A lone tyrosine, the only one in the target sequence, closes a stretch of loop that carries a glutamine and three aspartates. The target is a type I secretion C-terminal target domain-containing protein from an unclassified Halomonas, or possibly one domain of it.

Target sequence: LGDAGTVTLPSTDVIKDFTLGTFGVDENADKLDISDLLQAATAQDVDDYVRAHQEGEDTVLSVKTRGGIGDDGEGADQVITLIGVDMEGASSQDFLVKLINSGQLDVE

Starting antibody Fv: VH: QVQLVESGGGVAQPGRSLRLSCAASGFHFSLASMHWVRQAPGKGLEWVAGIISIRGKTYYTDSVKGRFTISRDNSRSTLYLDINSLRAEDTAVYYCARLRREDGDYYFGLWGLGTLVTVSS VL: DIQVTQSPSSLSAFVGDRVTITCRASQGIGYYLNWYQQKPGRAPKLLISSASILQRGVPSRFTASGSGTHFTLTISSLQPEDFATYYCQQGKNPESLAFGGGTKVDIK

Modelled complex:
Amino acid sequence: LGDAGTVTLPSTDVIKDFTLGTFGVDENADKLDISDLLQAATAQDVDDYVRAHQEGEDTVLSVKTRGGIGDDGEGADQVITLIGVDMEGASSQDFLVKLINSGQLDVE
Amino acid sequence: QVQLVESGGGVAQPGRSLRLSCAASGFHFSLASMHWVRQAPGKGLEWVAGIISIRGKTYYTDSVKGRFTISRDNSRSTLYLDINSLRAEDTAVYYCARLRREDGDYYFGLWGLGTLVTVSS
Amino acid sequence: DIQVTQSPSSLSAFVGDRVTITCRASQGIGYYLNWYQQKPGRAPKLLISSASILQRGVPSRFTASGSGTHFTLTISSLQPEDFATYYCQQGKNPESLAFGGGTKVDIK
């Protein structure tokens, strides 16, 4: 189901059964690695590239691989839907920091 | 209010050490690419060091490698620059700045007010 | 490493004059060139990103253009508040950021 968005039109991916937790500690916790999608070399400010939004029962990650993503995900060239993942009212930035700190999102 | 506030500057003798601090507010500091840019009196801007992302990868201009250490404390939203083995040419105003990227371009969109370091014998 | 050089290093002009500042890069940087204004005793302020994009709040008398290795900043009708030093900065390589030497603009 995972496919990197590298074409003229935005690519979309759907990830089923993504399990929240602490990667490497919780047996079933999953990791999403988007480092290959990002063209940022070394000066990555995640806030330039990624937004998370709740869409119904799902979490949608919008990625603009060259930076400058809009607050509502405007300009995304990759969209990744995490089926059944609830942000539980967290802001985009709080949710993303949580994923990064738990080892579940790799951006570099 | 989004802002950066530097502190820790002052007068020091060559060979001594100083720690500069930069307090950040109004944005998610832990996600930010944070940098130091300095300006010697009457001279231009010189990028000094950067620390990117919460994983802490660091970069330095050649003239300060081995003497300067950039670091961050995300729990206090504070950026540091430890300046060791001070030299006269380190005399400058030191600015804290956030590097942003938009459509492939890297630029400094947010700057502090600066803190002056004077190295005199 | 990518170096940028500015000319002139200083200039004096009357209020109302058209002023042009040039920045050259040591190798092609596309349109990844930024301009800053610094007034005495103040931090630099971003004026122009990506060679030509005016930042919010910047007066329309400021324009900029260029790509590759040759870039210009123009003030179409110099005002007293434009007394400042102007810097270009290459934005292509974040691992070795570089500023131009600056152009000091004095109002006669």

HC and LC mark the binder's heavy and light chains, and numbering runs sequentially along each chain. Every structure and binding effect here is computed rather than measured. Each mutant is built from, and compared with, the incumbent, meaning the best design so far.

## Mutant 1: CDR-H1

HC H28R+S30V adds a positive charge and a branched side chain. The start has no reliably modelled position on the target, so its contacts are unknown. Placed in this incumbent, the pair shifts predicted binding unfavorably. The mutant cannot be positioned either, so no contact explains the loss.

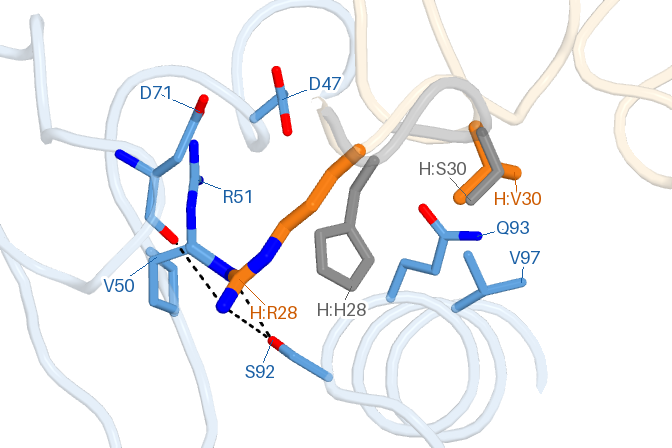
HC H28R+S30V near target D47, Q93 and V97, with the old binder overlaid on the new pose; old side chains are gray, new ones orange and target residues blue. The close-ups each come from a single predicted structure, whose polar contacts are dashed; the text goes by what most predictions agree on, which may be fewer bonds.

## Mutant 2: two leucines

HC L31P+L99I replaces leucines in CDR-H1 and CDR-H3, neither with known partners. Benchmarked against the incumbent, it ranks lower for predicted binding. Proline may restrict the loop, but the docking remains uncertain.

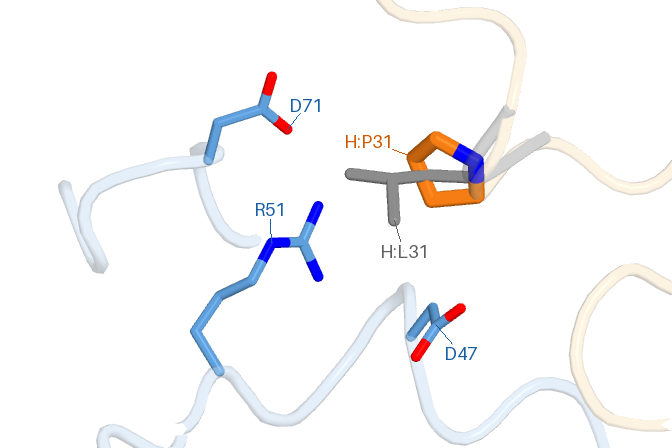
HC L31P near target D47, R51 and D71, with the old binder overlaid.

## Mutant 3: tyrosines and a glutamate

HC Y59N+E102R+Y106F changes two tyrosines and reverses a CDR-H3 charge. In this mutant, the binder's computed hold is weaker. Neither model offers dependable contacts to say why.

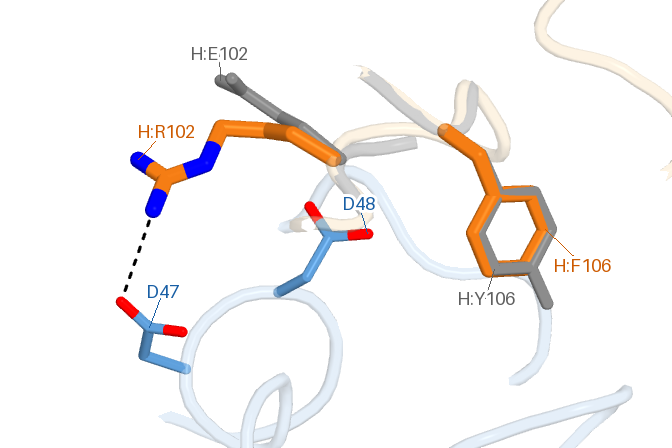
HC E102R+Y106F near target D47 and D48, with the old binder overlaid.

## Mutant 4: rings

HC I52Y+L99F+R100P introduces two aromatics and a proline across CDR-H2 and CDR-H3. Together they move predicted binding in the wrong direction. With no settled interface before or after, the cause stays open.

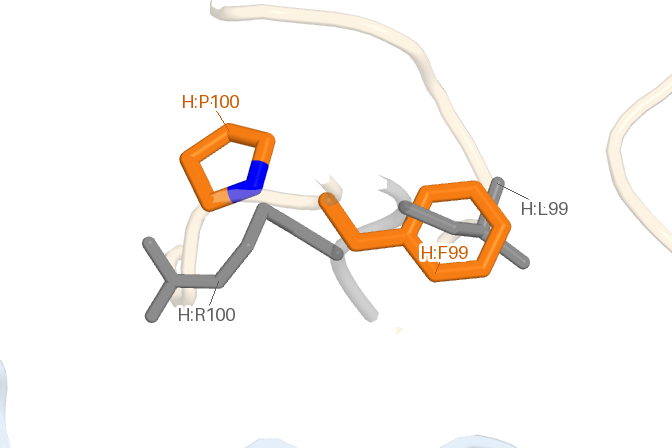
HC L99F+R100P with the old binder overlaid and no target residue close enough to draw.

## Mutant 5: more aliphatic side chains

HC S53T+R55L+Y59M+Y106L mostly trades charged or aromatic side chains for aliphatic ones. It ranks below the incumbent for predicted binding, again without interpretable contacts. The start remains the incumbent.

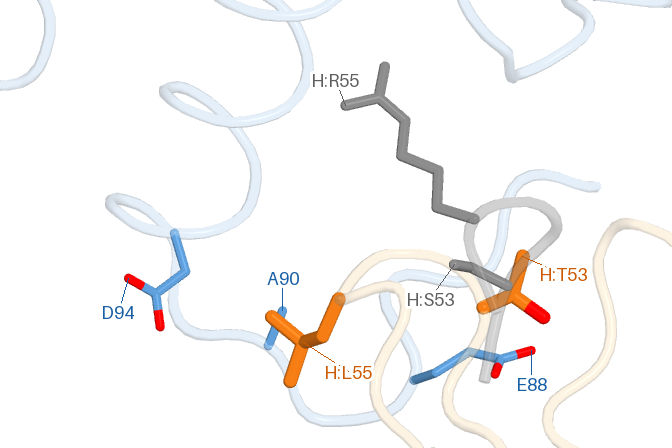
HC S53T+R55L near target E88, A90 and D94, with the old binder overlaid.

## Mutant 6: both CDR3 loops

HC E102S + LC P94G removes an acid and a rigid proline, neither with known contacts. The modelled hold is stronger, and this mutant becomes the incumbent.

An interface now emerges: HC S102 grazes target R66, G67 and G68, while LC G94 brushes target Q44. Shedding negative charge may suit this acidic target, and glycine may let CDR-L3 adjust, but the two effects cannot be separated.

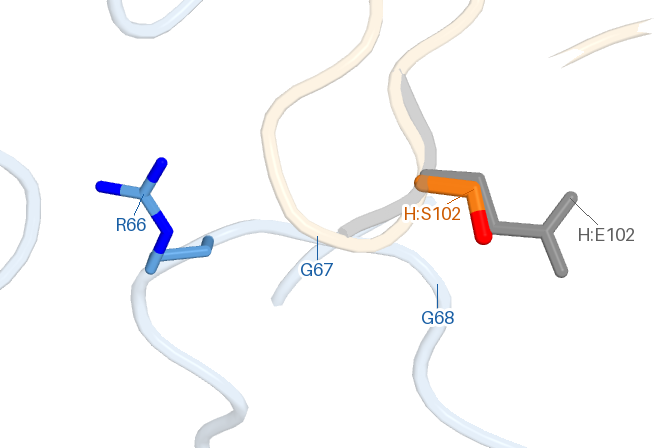
HC E102S beside target R66, G67 and G68.

## Mutant 7: a serine and an aspartate

In HC S30V+D103R, the outgoing serine skims target V97. The aspartate forms a salt bridge with target K64 and backbone hydrogen bonds with target R66 and G67. Placed in the incumbent, the pair shifts predicted binding very unfavorably.

The binder loses its defined position. Arginine facing lysine is a plausible cause, since attraction becomes repulsion, although the valine may contribute.

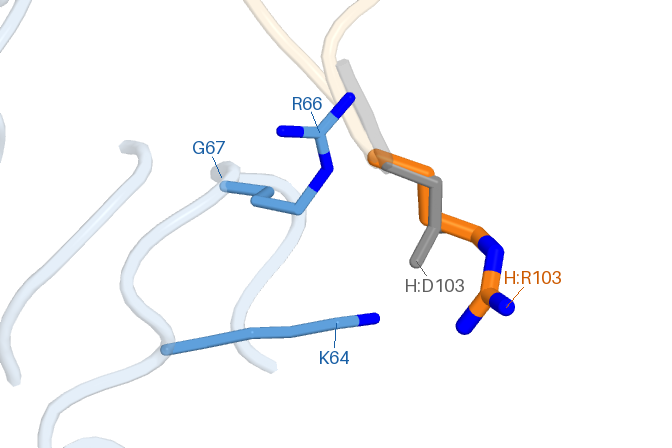
HC D103R overlaid on the earlier pose, near target K64, R66 and G67.

## Mutant 8: CDR-H1 and CDR-H2

Consider HC S30L+S33A+I52T+K57R. HC S30 skims target V97, and HC S33 rests against target Q44 and D45, its backbone bonding to the latter. HC I52 also leans on target Q44, while HC K57 has no steady partner. The mutant ranks higher for predicted binding and becomes the incumbent.

HC L30 now packs against target V97, a sensible hydrophobic pairing, and HC A33 keeps the serine's contacts. HC T52 stays against target Q44 and adds a hydrogen bond to target E108; HC R57 just reaches target Q39. Elsewhere, HC H28 gains a hydrogen bond to target D94 and HC R101 one to the target A41 backbone, while HC Y106 stops packing against target T42. Added packing and hydrogen bonding probably share the credit.

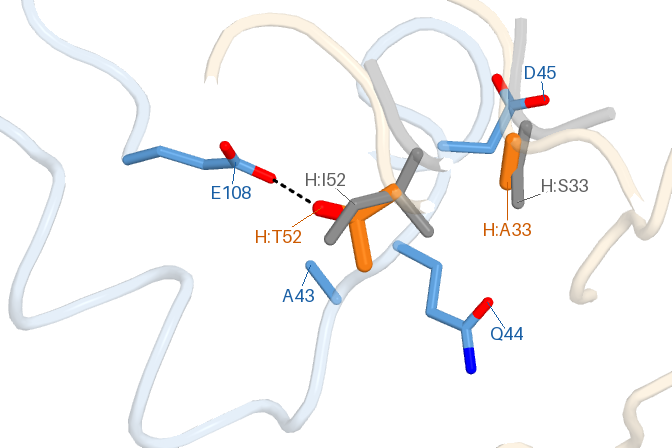
HC S33A+I52T with target A43, Q44, D45 and E108.

## Mutant 9: neighboring leucines and an arginine

HC L30P+L31F+R55L alters three contact residues. HC L30 meets target V97. HC L31 nestles among target V46, D47, Q93 and V97, pairing backbones with the first. HC R55 forms a salt bridge with target D106 and hydrogen bonds with target E108. The predicted hold is much weaker.

HC P30 has no lasting contact, and HC L55 loses the salt bridge. HC F31 keeps its partners and adds target L96, and HC V54's predecessor, I54, gains target V46. However, the recently gained HC H28 and R101 bonds disappear, as does a bridge from HC R100 to target D47. These scattered losses plausibly outweigh the extra packing.

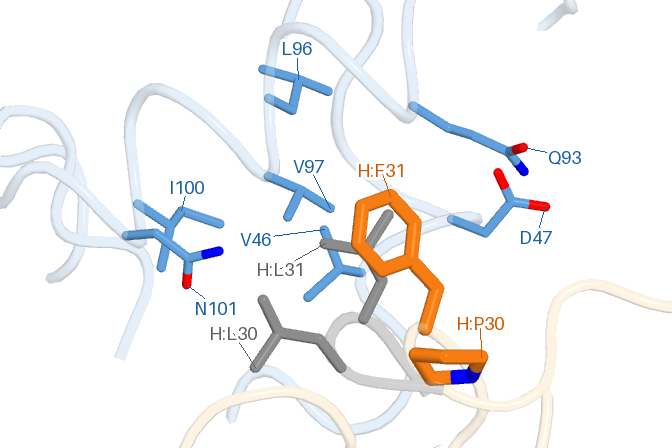
HC L30P+L31F among target V46, Q93, L96 and V97.

## Mutant 10: small residues

HC A32V+A33M + LC G94Q enlarges three residues. HC A32 brushes target D45, HC A33 lies against target Q44 and D45, and the LC G94 backbone bonds to target Q44. In the incumbent, these replacements shift computed binding sharply downward. No dependable complex remains, suggesting that there is little spare room around this target loop.

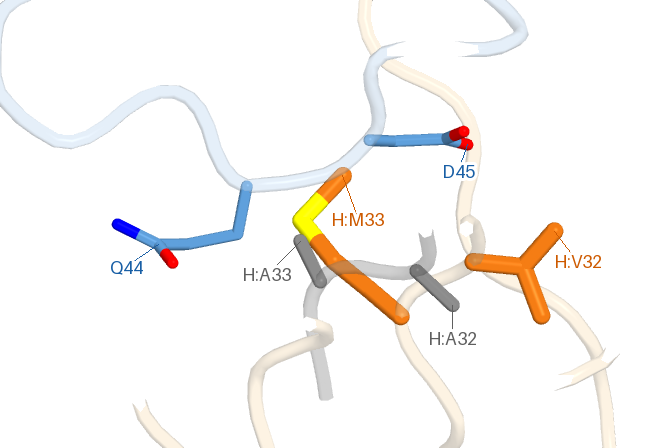
HC A32V+A33M beside target Q44 and D45.

## Mutant 11: alanine, histidine and arginine

Before HC A32H+H35S+R101W, the alanine grazes target D45 and the histidine hydrogen-bonds to target Q44. The arginine bonds to target A41, T42 and Y49, lies against that tyrosine, and uses its backbone to reach target D48 and G68. The mutant ranks far below the incumbent for predicted binding.

Its placement is uncertain. Tryptophan probably cannot reproduce arginine's hydrogen bonds, though crowding at HC position 32 or losing HC H35 could matter too.

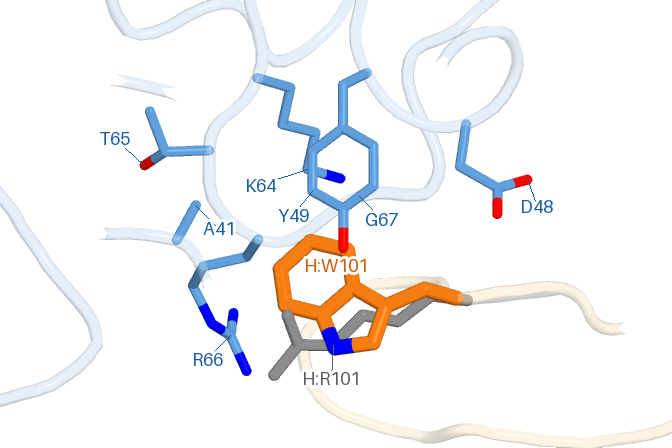
HC R101W overlaid on the earlier pose, near target A41, D48 and Y49.

## Mutant 12: trimming side chains

HC S53A+I54V+Y106F removes two hydroxyls and a methyl group. The serine hydrogen-bonds to the target Q44 backbone, and the isoleucine contacts target I100 and V107. The tyrosine bonds to target T42 and rests on target Q44. The modelled hold is much stronger, making this the incumbent.

HC A53 keeps the backbone pairing with target Q44 and packs against target D45. HC V54 meets target I100 and E108, while HC F106 only skims target T42, Q44 and Y49. HC R55 moves its salt bridge from target D106 to E108, and HC L31 releases target D47. Burying hydroxyls costs their bonds to water, so removing them may help, but the contacts alone do not explain so large a gain.

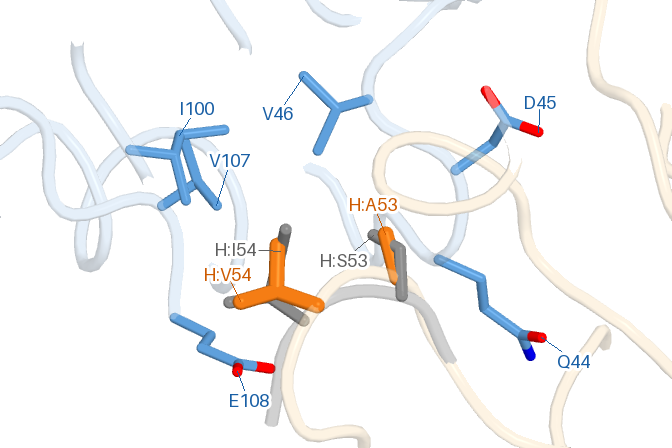
HC S53A+I54V with target Q44, D45, I100 and E108.

## Mutant 13: CDR-H3

HC R100Y+G104D replaces an arginine that bridges to target D47 and D48, and a glycine that pairs backbones with target R66. Placed in the incumbent, the pair shifts predicted binding steeply for the worse. The docking becomes unreliable, plausibly because the loop loses positive charge and gains negative charge near an acidic patch.

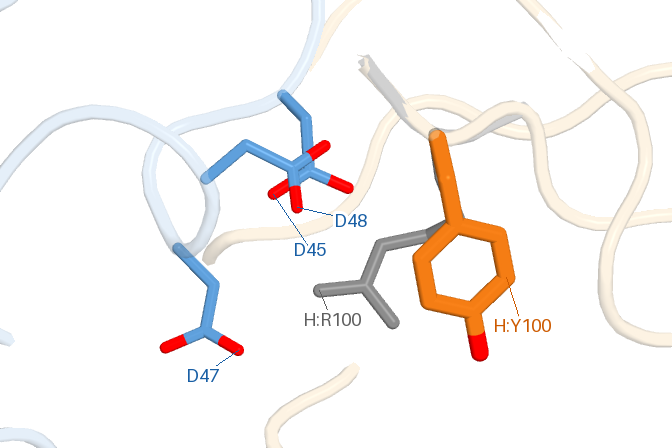
HC R100Y overlaid on the earlier pose, near target D45, D47 and D48.

## Mutant 14: CDR-H3 with CDR-H2

HC Y59F+R100Y+G104L changes the same arginine and glycine, plus a tyrosine that brushes target Q44. Against the incumbent, it ranks far lower for predicted binding.

HC F59 retains the light touch, but HC Y100 finds no steady partner, and HC L104 merely grazes target R66 and G67 without the backbone bond. No acid is added here, so the missing arginine, glycine or both may account for this loss and the previous one.

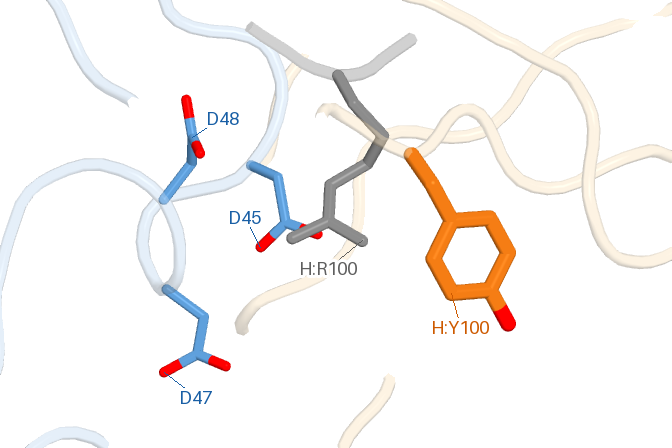
HC R100Y beside target D45, D47 and D48.

## Mutant 15: a leucine and a glycine

HC L30D+G104P replaces the leucine lying against target V97 and I100 and the glycine bonded to target R66. The computed hold is far weaker, and no trustworthy complex results. Either replacement could be responsible: aspartate suits a hydrophobic patch poorly, and proline lacks both glycine's flexibility and its backbone NH.

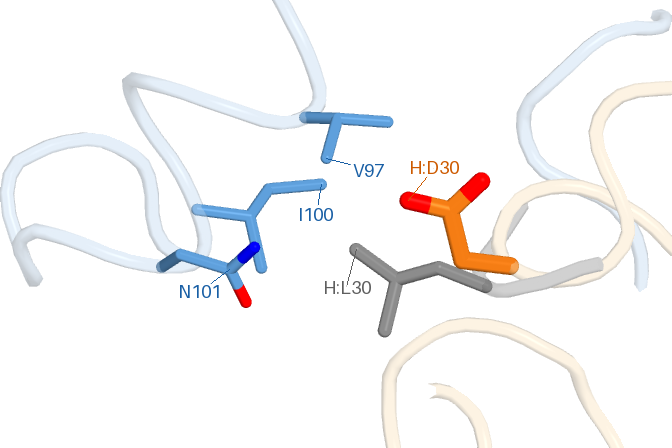
HC L30D overlaid on the earlier pose, near target V97, I100 and N101.

## Mutant 16: an alanine and an arginine

HC A53S+R101A restores serine beside target Q44 and D45 and shortens the arginine bonded to target A41, T42 and Y49. In the incumbent, this shifts predicted binding unfavorably.

HC S53 regains a hydrogen bond but loses packing against target D45. HC A101 keeps its backbone bonds to target D48 and G68 and contacts target D48 and Y49, while the side-chain bonds vanish. That surviving backbone grip may explain why the loss is milder than in mutant 11.

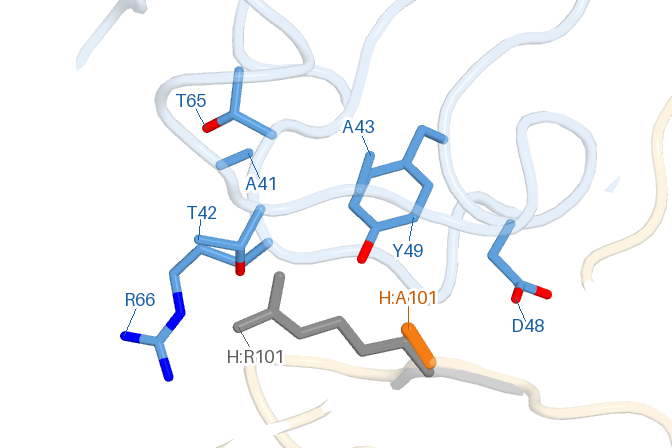
HC R101A near target A41, T42, D48 and Y49.

## What this target wants

The best design by prediction is mutant 12, which carries HC S30L+S33A+I52T+S53A+I54V+K57R+E102S+Y106F and LC P94G and ranks far above the start.

Final sequence: VH: QVQLVESGGGVAQPGRSLRLSCAASGFHFLLAAMHWVRQAPGKGLEWVAGITAVRGRTYYTDSVKGRFTISRDNSRSTLYLDINSLRAEDTAVYYCARLRRSDGDFYFGLWGLGTLVTVSS VL: DIQVTQSPSSLSAFVGDRVTITCRASQGIGYYLNWYQQKPGRAPKLLISSASILQRGVPSRFTASGSGTHFTLTISSLQPEDFATYYCQQGKNGESLAFGGGTKVDIK

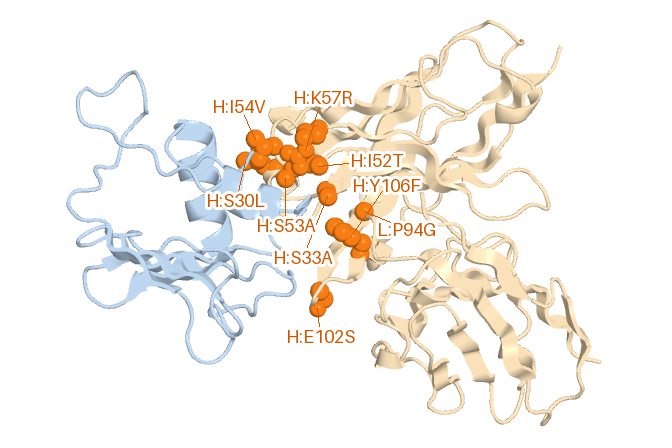
The whole final complex, with the target pale blue, the binder pale orange and side chains that differ from the start as orange spheres.

The predictions favor arginines facing the target's acids: HC R98 at target D45 and D47, HC R100 at target D47 and D48, and HC R55 at target E108. HC R101 supplies hydrogen bonds around target Y49, while target K64 calls for an acid, HC D103. Along the target helix bearing Q93, V97 and I100, the models favor aliphatic HC L30, L31 and V54, with HC H28 bonding to target D94.

Around target Q44 and D45, they favor compact residues at HC A33, T52 and A53 and LC G94, alongside the hydrogen bond from HC H35. Glycine at HC position 104 suits backbone pairing with target R66.

Because replacements come in groups, each single-position preference is an inference. Taken together, the predictions argue against bulk beside target Q44 and D45, charge against the hydrophobic patch, proline at HC positions 30 and 104, and removing or reversing the paired charges.